# Reading a nanobody interface with a MarR family regulator

The target is a bacterial DNA-binding transcriptional regulator of the MarR family, and the binder is a nanobody (VHH) of 122 residues.

Target sequence: MGETTAPTPITQPTETRWLDDVEMRAWRSYVETQADLNTAIEADLRPTGLSLGDYQVLVFLSEAPDQRLRMCDLADDLQLSPSGLTRRLDGIVRRGWVERVGSDDDRRVMLAALTPEGRATLECAAPTHVDSVRRRLVDLLDEDELATLATIFDKVRTALDDA

Starting nanobody: QVQLQESGGGLVQAGGSLRLSCAAAGRTSSLRSMGWFRQAPGKEREFVGTMYLSDGYTYYADSVKGRFIISRDNAKNTVYLQMNSLKPEDTAVYYCAAYPRYGLSPFDYDYWGQGTQVTVSS

Predicted structure:
Amino acid sequence: MGETTAPTPITQPTETRWLDDVEMRAWRSYVETQADLNTAIEADLRPTGLSLGDYQVLVFLSEAPDQRLRMCDLADDLQLSPSGLTRRLDGIVRRGWVERVGSDDDRRVMLAALTPEGRATLECAAPTHVDSVRRRLVDLLDEDELATLATIFDKVRTALDDA
Amino acid sequence: QVQLQESGGGLVQAGGSLRLSCAAAGRTSSLRSMGWFRQAPGKEREFVGTMYLSDGYTYYADSVKGRFIISRDNAKNTVYLQMNSLKPEDTAVYYCAAYPRYGLSPFDYDYWGQGTQVTVSS
Repeated sequence: MGETTAPTPITQPTETRWLDDVEMRAWRSYVETQADLNTAIEADLRPTGLSLGDYQVLVFLSEAPDQRLRMCDLADDLQLSPSGLTRRLDGIVRRGWVERVGSDDDRRVMLAALTPEGRATLECAAPTHVDSVRRRLVDLLDEDELATLATIFDKVRTALDDA
Repeated sequence: QVQLQESGGGLVQAGGSLRLSCAAAGRTSSLRSMGWFRQAPGKEREFVGTMYLSDGYTYYADSVKGRFIISRDNAKNTVYLQMNSLKPEDTAVYYCAAYPRYGLSPFDYDYWGQGTQVTVSS
């Protein structure tokens, strides 16, 4: 005597609220567009002789107080490990665009500082990068669409900050 | 998207002290640092000091090290500049500056207050 039970069908977790069609379309549009946009912007920047990674280092420093950032903050902004940042900076430092400087206040703190040559290089490349952002995104949208886009990301940013 | 309001400027005798405040409003969560610059008449604006908002680390120009102290009140998004042992050469308009985490070009990104006058008499 024995009863054989049928195998349990594979089911989706019932506590998950899966995305509906509208929600999924919005999500896919964001993810796919973000990736494609980054690829296009990188390609547009290549004639300047800068990678996007190089440009990002230079622009972050240009917007920092006294045009310098702690190495840890720069690594965080670039989402790089310490060794990854070191590799990124080695080429940039060798080209004379950035220098490493010690902090007088704390010997364990190293800063990356933008040089005059680095600033000049950034200023020469900036029109190309701005033109790319305009062509690939900003000029495709009207004022209402731009305001809506900013509002959407402000909501998401606020929720992330509150978590 | 960030508005800065300075206060606390005024007239003080040499050797005295003064405390400046800078209140930030708006989208302050995107800021990396807040700091101070100053501009004396006929001179270029010069860096005074800054604070990284993530951990409170401070960095100062050589001319003010040991005399000026930057502090903050996180609940009010306010940064202070305590100026001690003031000298006549510290006379300037002091500007608060805030620096966002992300930029597009070197020409775009700083937020500045309106400036507050500090006058140090002999």

The site includes a helical surface, with target Y55, F60, E63 and residues from R119 to V133. Beside it lie the target's A64–D66 loop, its R68–R70 strand and its acidic D73 and D77. The nanobody's CDR3 loop covers the helical surface, while CDR2 meets the strand.

All structures and outcomes here come from prediction, and none has been measured at the bench. Each mutant is made from, and compared with, the best design so far, called the reference. Numbering runs sequentially along each chain, without an antibody scheme, and residues belong to the nanobody unless marked as the target's.

## 1. R101->Y + L104->G

What happens when CDR3 trades a charge for a ring and gives up a leucine, in R101->Y + L104->G?

Result: The mutant ranks lower than the starting design. In the reference, R101 forms a salt bridge with target D77, though it also lies near the like charge of target R157. L104 rests against target V130 and V133, and its backbone hydrogen-bonds to target Y55. The mutant cannot be placed reliably on the target. Losing either the charge pair or the hydrophobic contact could be responsible.

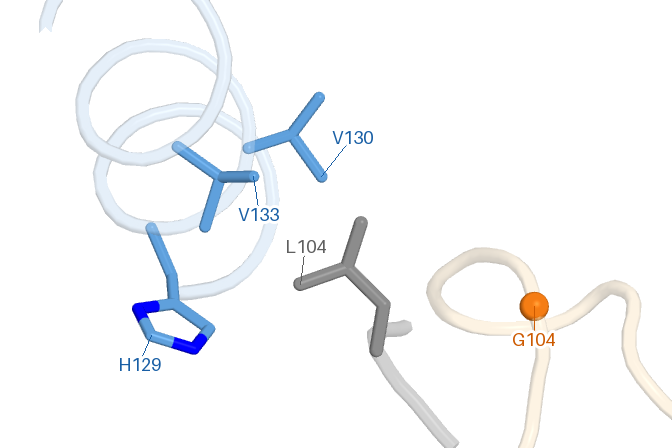
L104->G near target H129, V130 and V133, with the mutant laid onto the reference pose, the old side chain gray, the new one orange and target residues blue. These views use one predicted model apiece and draw its polar contacts as dashes; the text goes by what most predictions agree on, which may be fewer bonds.

## 2. Y99->T

Can a small hydroxyl-bearing residue stand in for a CDR3 tyrosine, as in Y99->T?

Result: The calculation strongly disfavors it. Y99 lies against target E63, A64 and P65, whereas the threonine mutant has no dependable binding pose. Threonine keeps a hydroxyl but lacks the reach and flat face of the ring, which are probably what this stretch of the target needs.

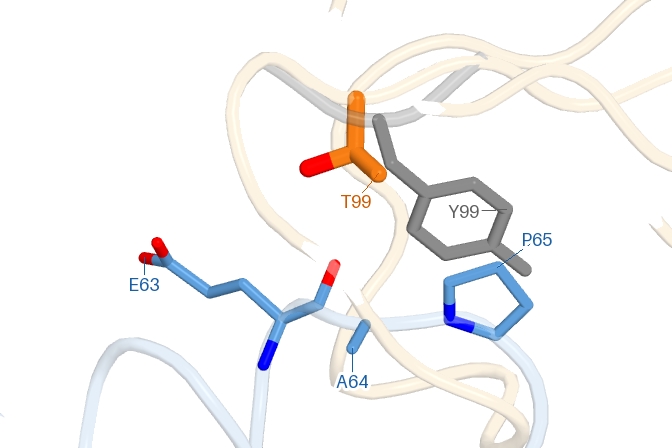
Y99->T beside target E63, A64 and P65, with the mutant laid onto the reference pose.

## 3. Y109->I

Does a tyrosine farther along CDR3 respond in the same way to Y109->I?

Result: The ranking is essentially unchanged, and the reference stays. Y109 only grazes target E63, and isoleucine makes no lasting contact. Elsewhere, R101 is no longer close to target R157, with no evident benefit. This ring appears to contribute little to the interface.

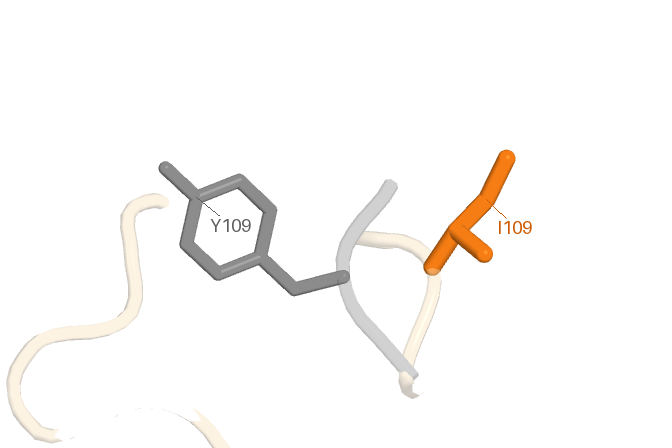
Y109->I, with the reference nanobody laid onto the new pose and no target residue near enough to draw.

## 4. S33->H + T50->V

How does the design respond to S33->H + T50->V, which enlarges a CDR1 residue and removes a CDR2 hydroxyl?

Result: This pair is favored and becomes the reference. S33 hardly reaches target P65, but histidine packs against it, and valine preserves the contact that T50 makes with the same proline. Y59 shifts its hydrogen bond from target R68 to the backbone of target P65. Meanwhile, R32 stops packing against target L69, and Y102 against target F60.

A snugger, less polar surround plausibly suits the proline's hydrocarbon ring, although neither mutation can be credited alone.

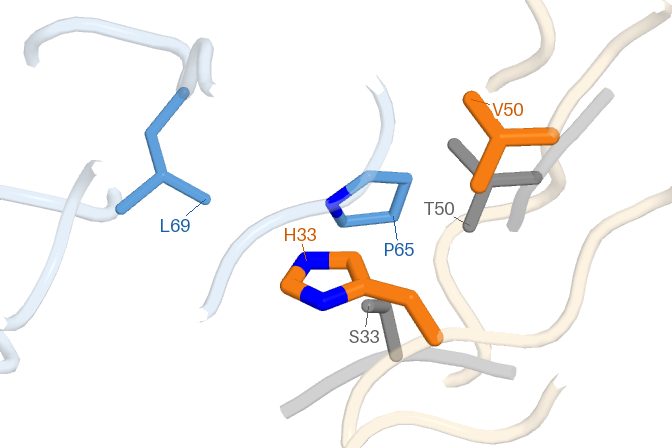
S33->H + T50->V with target P65 and L69.

## 5. Y99->F

What if CDR3 position 99 keeps its ring and loses only the hydroxyl, through Y99->F?

Result: The mutant ranks higher, so F99 is carried forward with H33 and V50. In the reference, tyrosine contacts target A64 and P65, while phenylalanine retains just the proline contact. No added contact explains the gain. One possibility is that the hydroxyl is costly to bury here, while the ring does the useful packing.

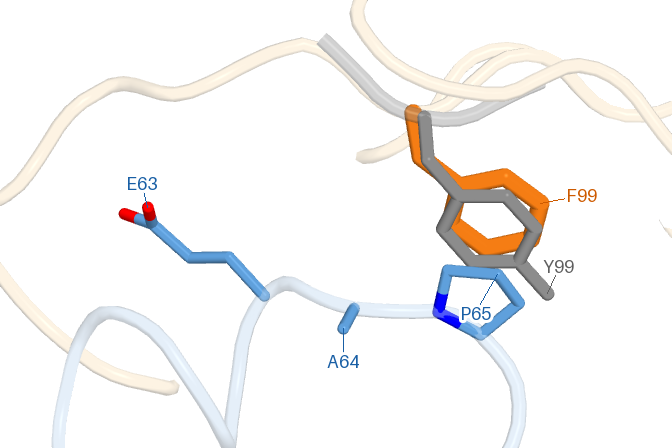
Y99->F alongside target E63, A64 and P65.

## 6. R32->K

Are two positive side chains interchangeable in CDR1, as tested by R32->K?

Result: The calculation has no clear preference, and R32 is retained. Arginine forms a salt bridge with target D77, whereas lysine finds no stable partner. That bridge seems dispensable, perhaps because R101 also pairs with the same aspartate.

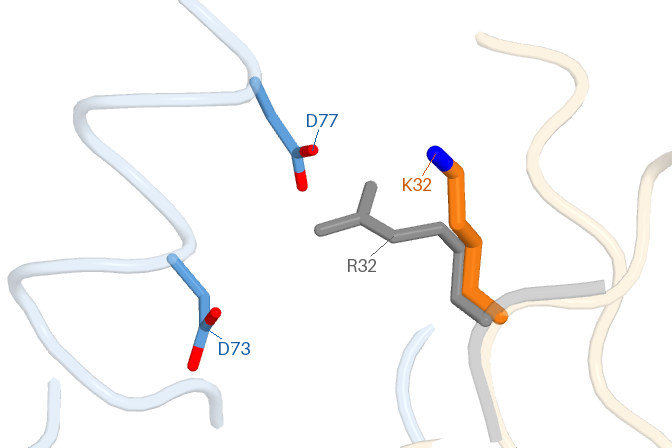
R32->K with target D73 and D77.

## 7. G103->D

What does G103->D do by placing an acidic side chain in the middle of CDR3?

Result: It ranks far lower. G103 hydrogen-bonds through its backbone to target E63. Aspartate loses that bond and presses its negative charge against the glutamate. The disturbance spreads: Y102 loses its own backbone bond to target E63, and R101 loses its packing against target F60 and its salt bridge with target D77.

New contacts, including L104 with target H129, do not compensate. Charge repulsion and crowding of the loop are both likely contributors.

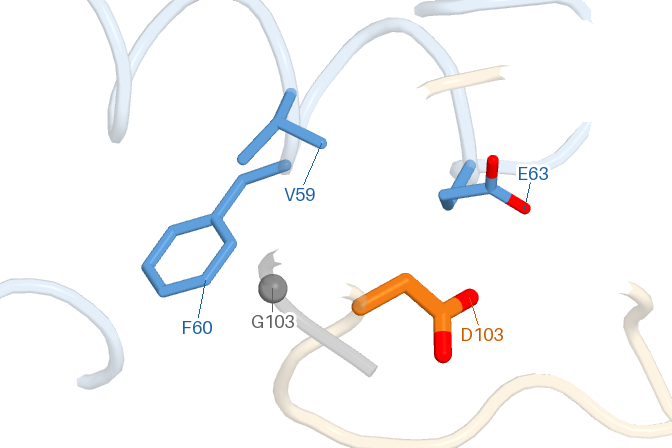
G103->D near target V59, F60 and E63.

## 8. D55->N + Y57->T

How does CDR2 fare with a neutralized acid and a smaller neighbor, in D55->N + Y57->T?

Result: The pair is heavily disfavored. In the reference, target R70 forms a salt bridge with D55 and lies against Y57. In the mutant, N55 hydrogen-bonds to target D73, while T57 touches and hydrogen-bonds to target R70. Y52 loses both its packing and its hydrogen bond with that arginine, and framework K65 loses its salt bridge with target D104.

Neutral hydrogen bonds seem a poor substitute for an acid and aromatic rings around an arginine, though the two mutations' effects cannot be separated.

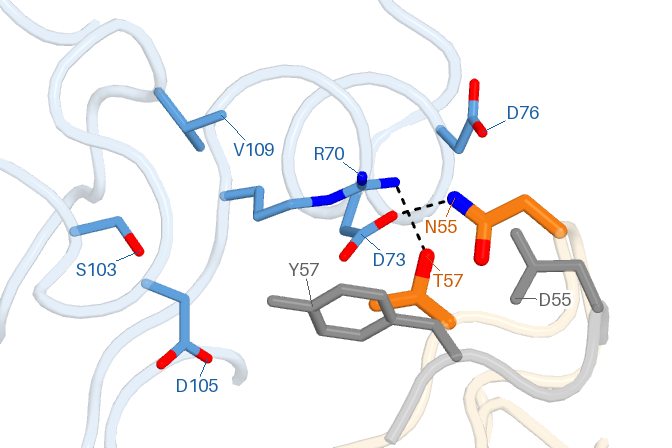
D55->N + Y57->T amid target residues including R70, D73, S103 and V109.

## 9. P100->V

What follows when P100->V removes a proline's constraint from the CDR3 backbone?

Result: The calculation favors the mutant, and V100 joins the reference. Proline and valine alike only brush target E63. Next door, F99 gains contact with target A64, while R27 loses a salt bridge with target D154. The contacts at position 100 do not explain the improvement, but a freer backbone may let the neighboring ring settle better.

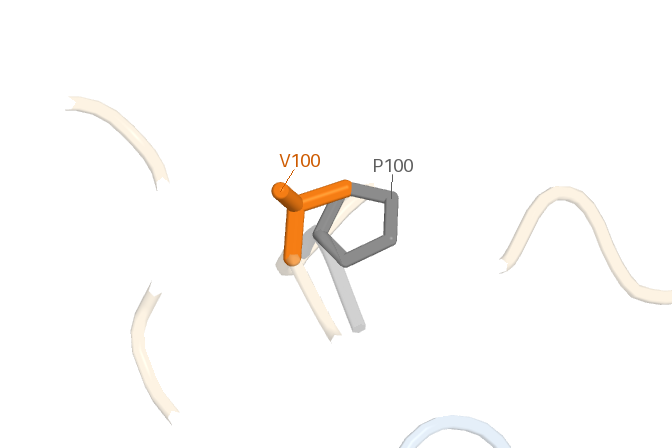
P100->V, with no target residue close enough to be shown.

## 10. S105->Q

Does a longer polar side chain suit CDR3 position 105, as in S105->Q?

Result: This mutant falls far below the reference. S105 lightly touches target Y55, V59, S62, E63, A126 and V130. Glutamine packs against target V130, and L104 gains contact with target H129. Faint contacts on so many sides suggest that serine occupies a tight space, where a larger residue could push the loop out of its preferred position.

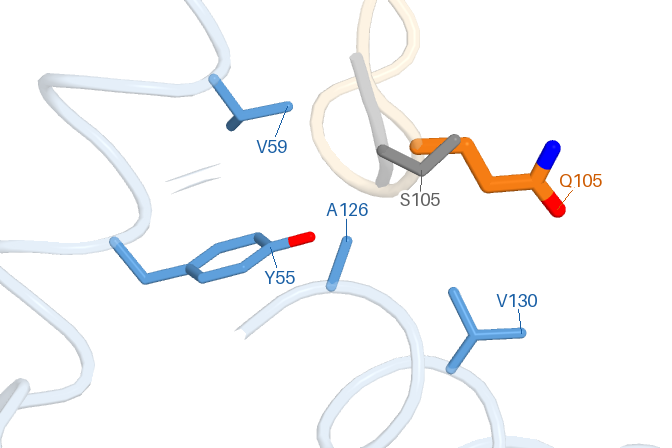
S105->Q among target Y55, V59, A126 and V130.

## 11. R101->Q + G103->E

What is the effect of making CDR3 more negative with R101->Q + G103->E?

Result: The combination is strongly disfavored. In the current reference, R101 packs against target F60 and D77, holding the latter by a salt bridge and a hydrogen bond to its backbone. Glutamine still touches target F60 and hydrogen-bonds to target D77, but cannot pair charges. E103 keeps the backbone bond to target E63 and adds contact with target F60, and R27 regains its bridge with target D154.

Removing a positive charge and adding a negative one probably suits this acidic patch poorly, but each mutation's share is unknown.

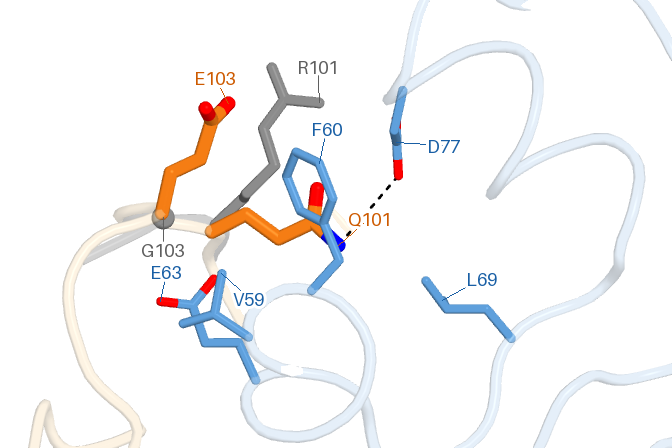
R101->Q + G103->E with target V59, F60, E63, L69 and D77.

## 12. F99->I

Can a branched hydrophobic residue do the work of the CDR3 phenylalanine, in F99->I?

Result: Isoleucine ranks much lower. F99 sits against target A64 and P65, and after its replacement the prediction yields no trustworthy arrangement of the complex. Taken with the threonine mutant, this suggests that the position needs an aromatic shape, and that hydrophobicity alone is insufficient.

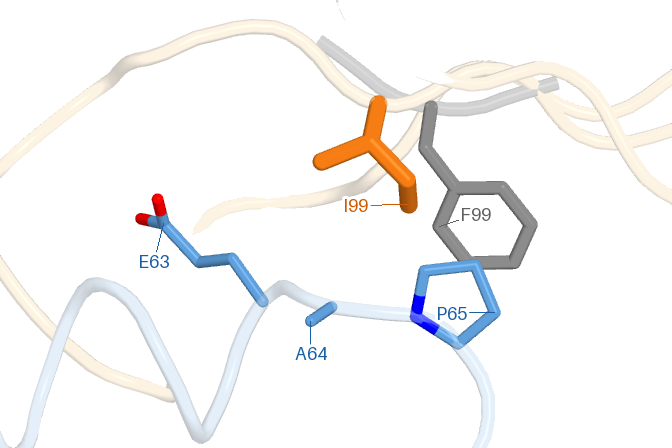
F99->I beside target E63, A64 and P65.

## 13. S30->R + S105->E

What if serines in CDR1 and CDR3 take on opposite charges, through S30->R + S105->E?

Result: The calculation disfavors this by a wide margin. S30 has no regular target partner, while arginine forms a salt bridge with target D161 but also approaches the positive target R157. E105 exchanges serine's light contacts for packing against target V130. L104 again meets target H129, and both P106 and F107 lose contact with target E123.

The resemblance to S105->Q points to crowding at position 105, although R30 may also contribute.

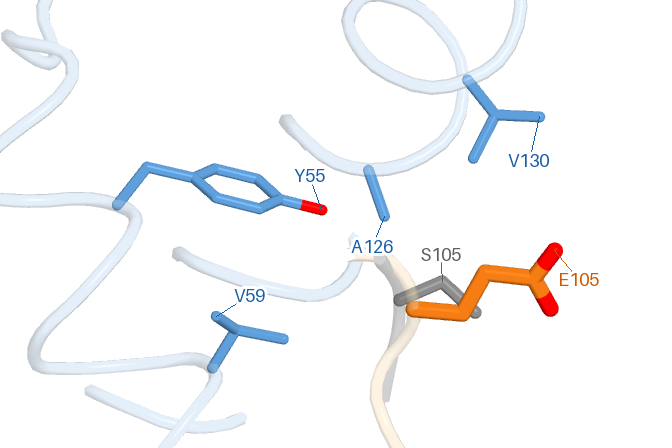
S105->E among target Y55, V59, A126 and V130.

## 14. R101->H + Y102->L

How do adjacent CDR3 positions take a histidine and a leucine, in R101->H + Y102->L?

Result: The mutant ranks below the reference. Histidine packs against target F60 and L69 and hydrogen-bonds to target D77, but arginine's salt bridge is gone. L102 keeps tyrosine's backbone bond to target E63, and R27 again pairs with target D154. The missing charge at 101 is a plausible cause, though an effect of losing the tyrosine ring cannot be excluded.

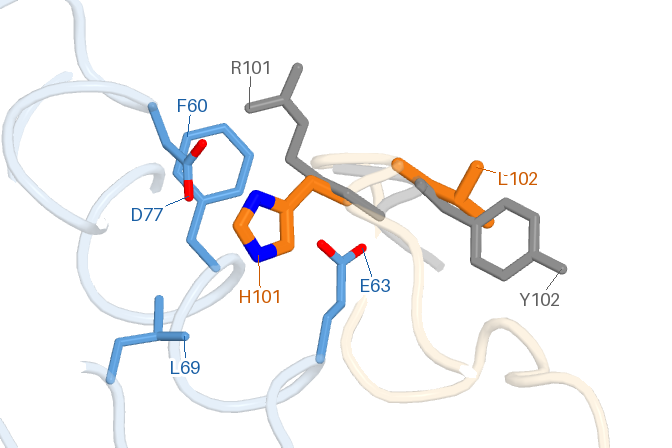
R101->H + Y102->L near target F60, E63, L69 and D77.

## 15. L104->Q

Will a polar residue of similar size serve in place of the CDR3 leucine, as in L104->Q?

Result: Glutamine is sharply disfavored. Leucine's packing against target V130 and V133 and its backbone bond to target Y55 disappear, with no persistent contact in their place. The backbone bonds from Y102 and G103 to target E63, and from P106 to target R119, also go. An amide is a poor match for valines, and the wider losses suggest that leucine anchors the whole loop.

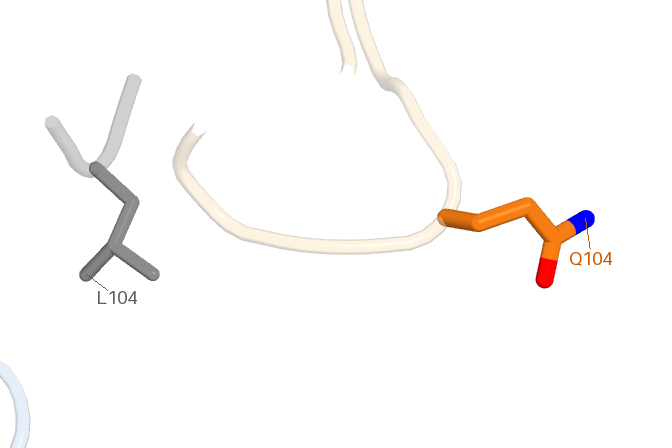
L104->Q, with the reference nanobody laid onto the new pose and no target residue within drawing range.

## What this target wants from a binder

The best design overall carries S33->H + T50->V + Y99->F + P100->V. It ranks far higher than the start, and its interface is predicted with confidence.

Final nanobody: QVQLQESGGGLVQAGGSLRLSCAAAGRTSSLRHMGWFRQAPGKEREFVGVMYLSDGYTYYADSVKGRFIISRDNAKNTVYLQMNSLKPEDTAVYYCAAFVRYGLSPFDYDYWGQGTQVTVSS

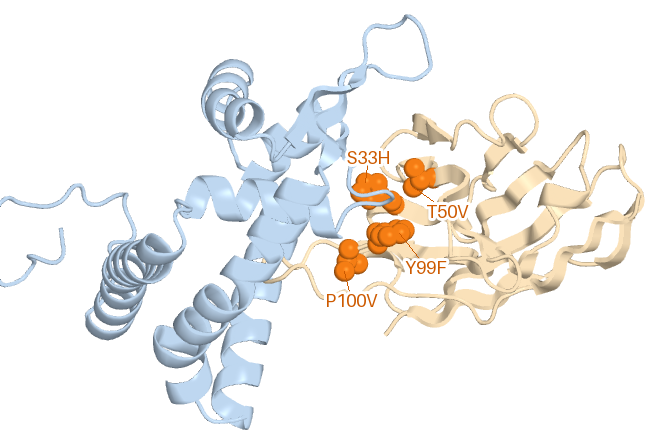
The whole final complex, with the target pale blue, the nanobody pale orange and side chains that differ from the start as orange spheres.

Around target P65, the predictions favor an aromatic ring at nanobody position 99, preferably phenylalanine, along with the H33 and V50 pair. They also prefer valine to proline at 100. On the helical surface, they favor a hydrophobic leucine at 104 against target V130 and V133, flanked by the small G103 and S105, which appear to leave room for the loop's backbone hydrogen bonds. P106 and F107 add packing there, though neither is varied.

The favored designs also keep a positive R101 facing target D77, and an acidic D55 with aromatic Y52 and Y57 around target R70, although that evidence comes from paired mutations. Positions 32 and 109 tolerate the substitutions tried. The predictions argue against removing the ring at 99, placing an acid at 103, making 104 polar or putting a long side chain at 105, even when the change brings new contacts.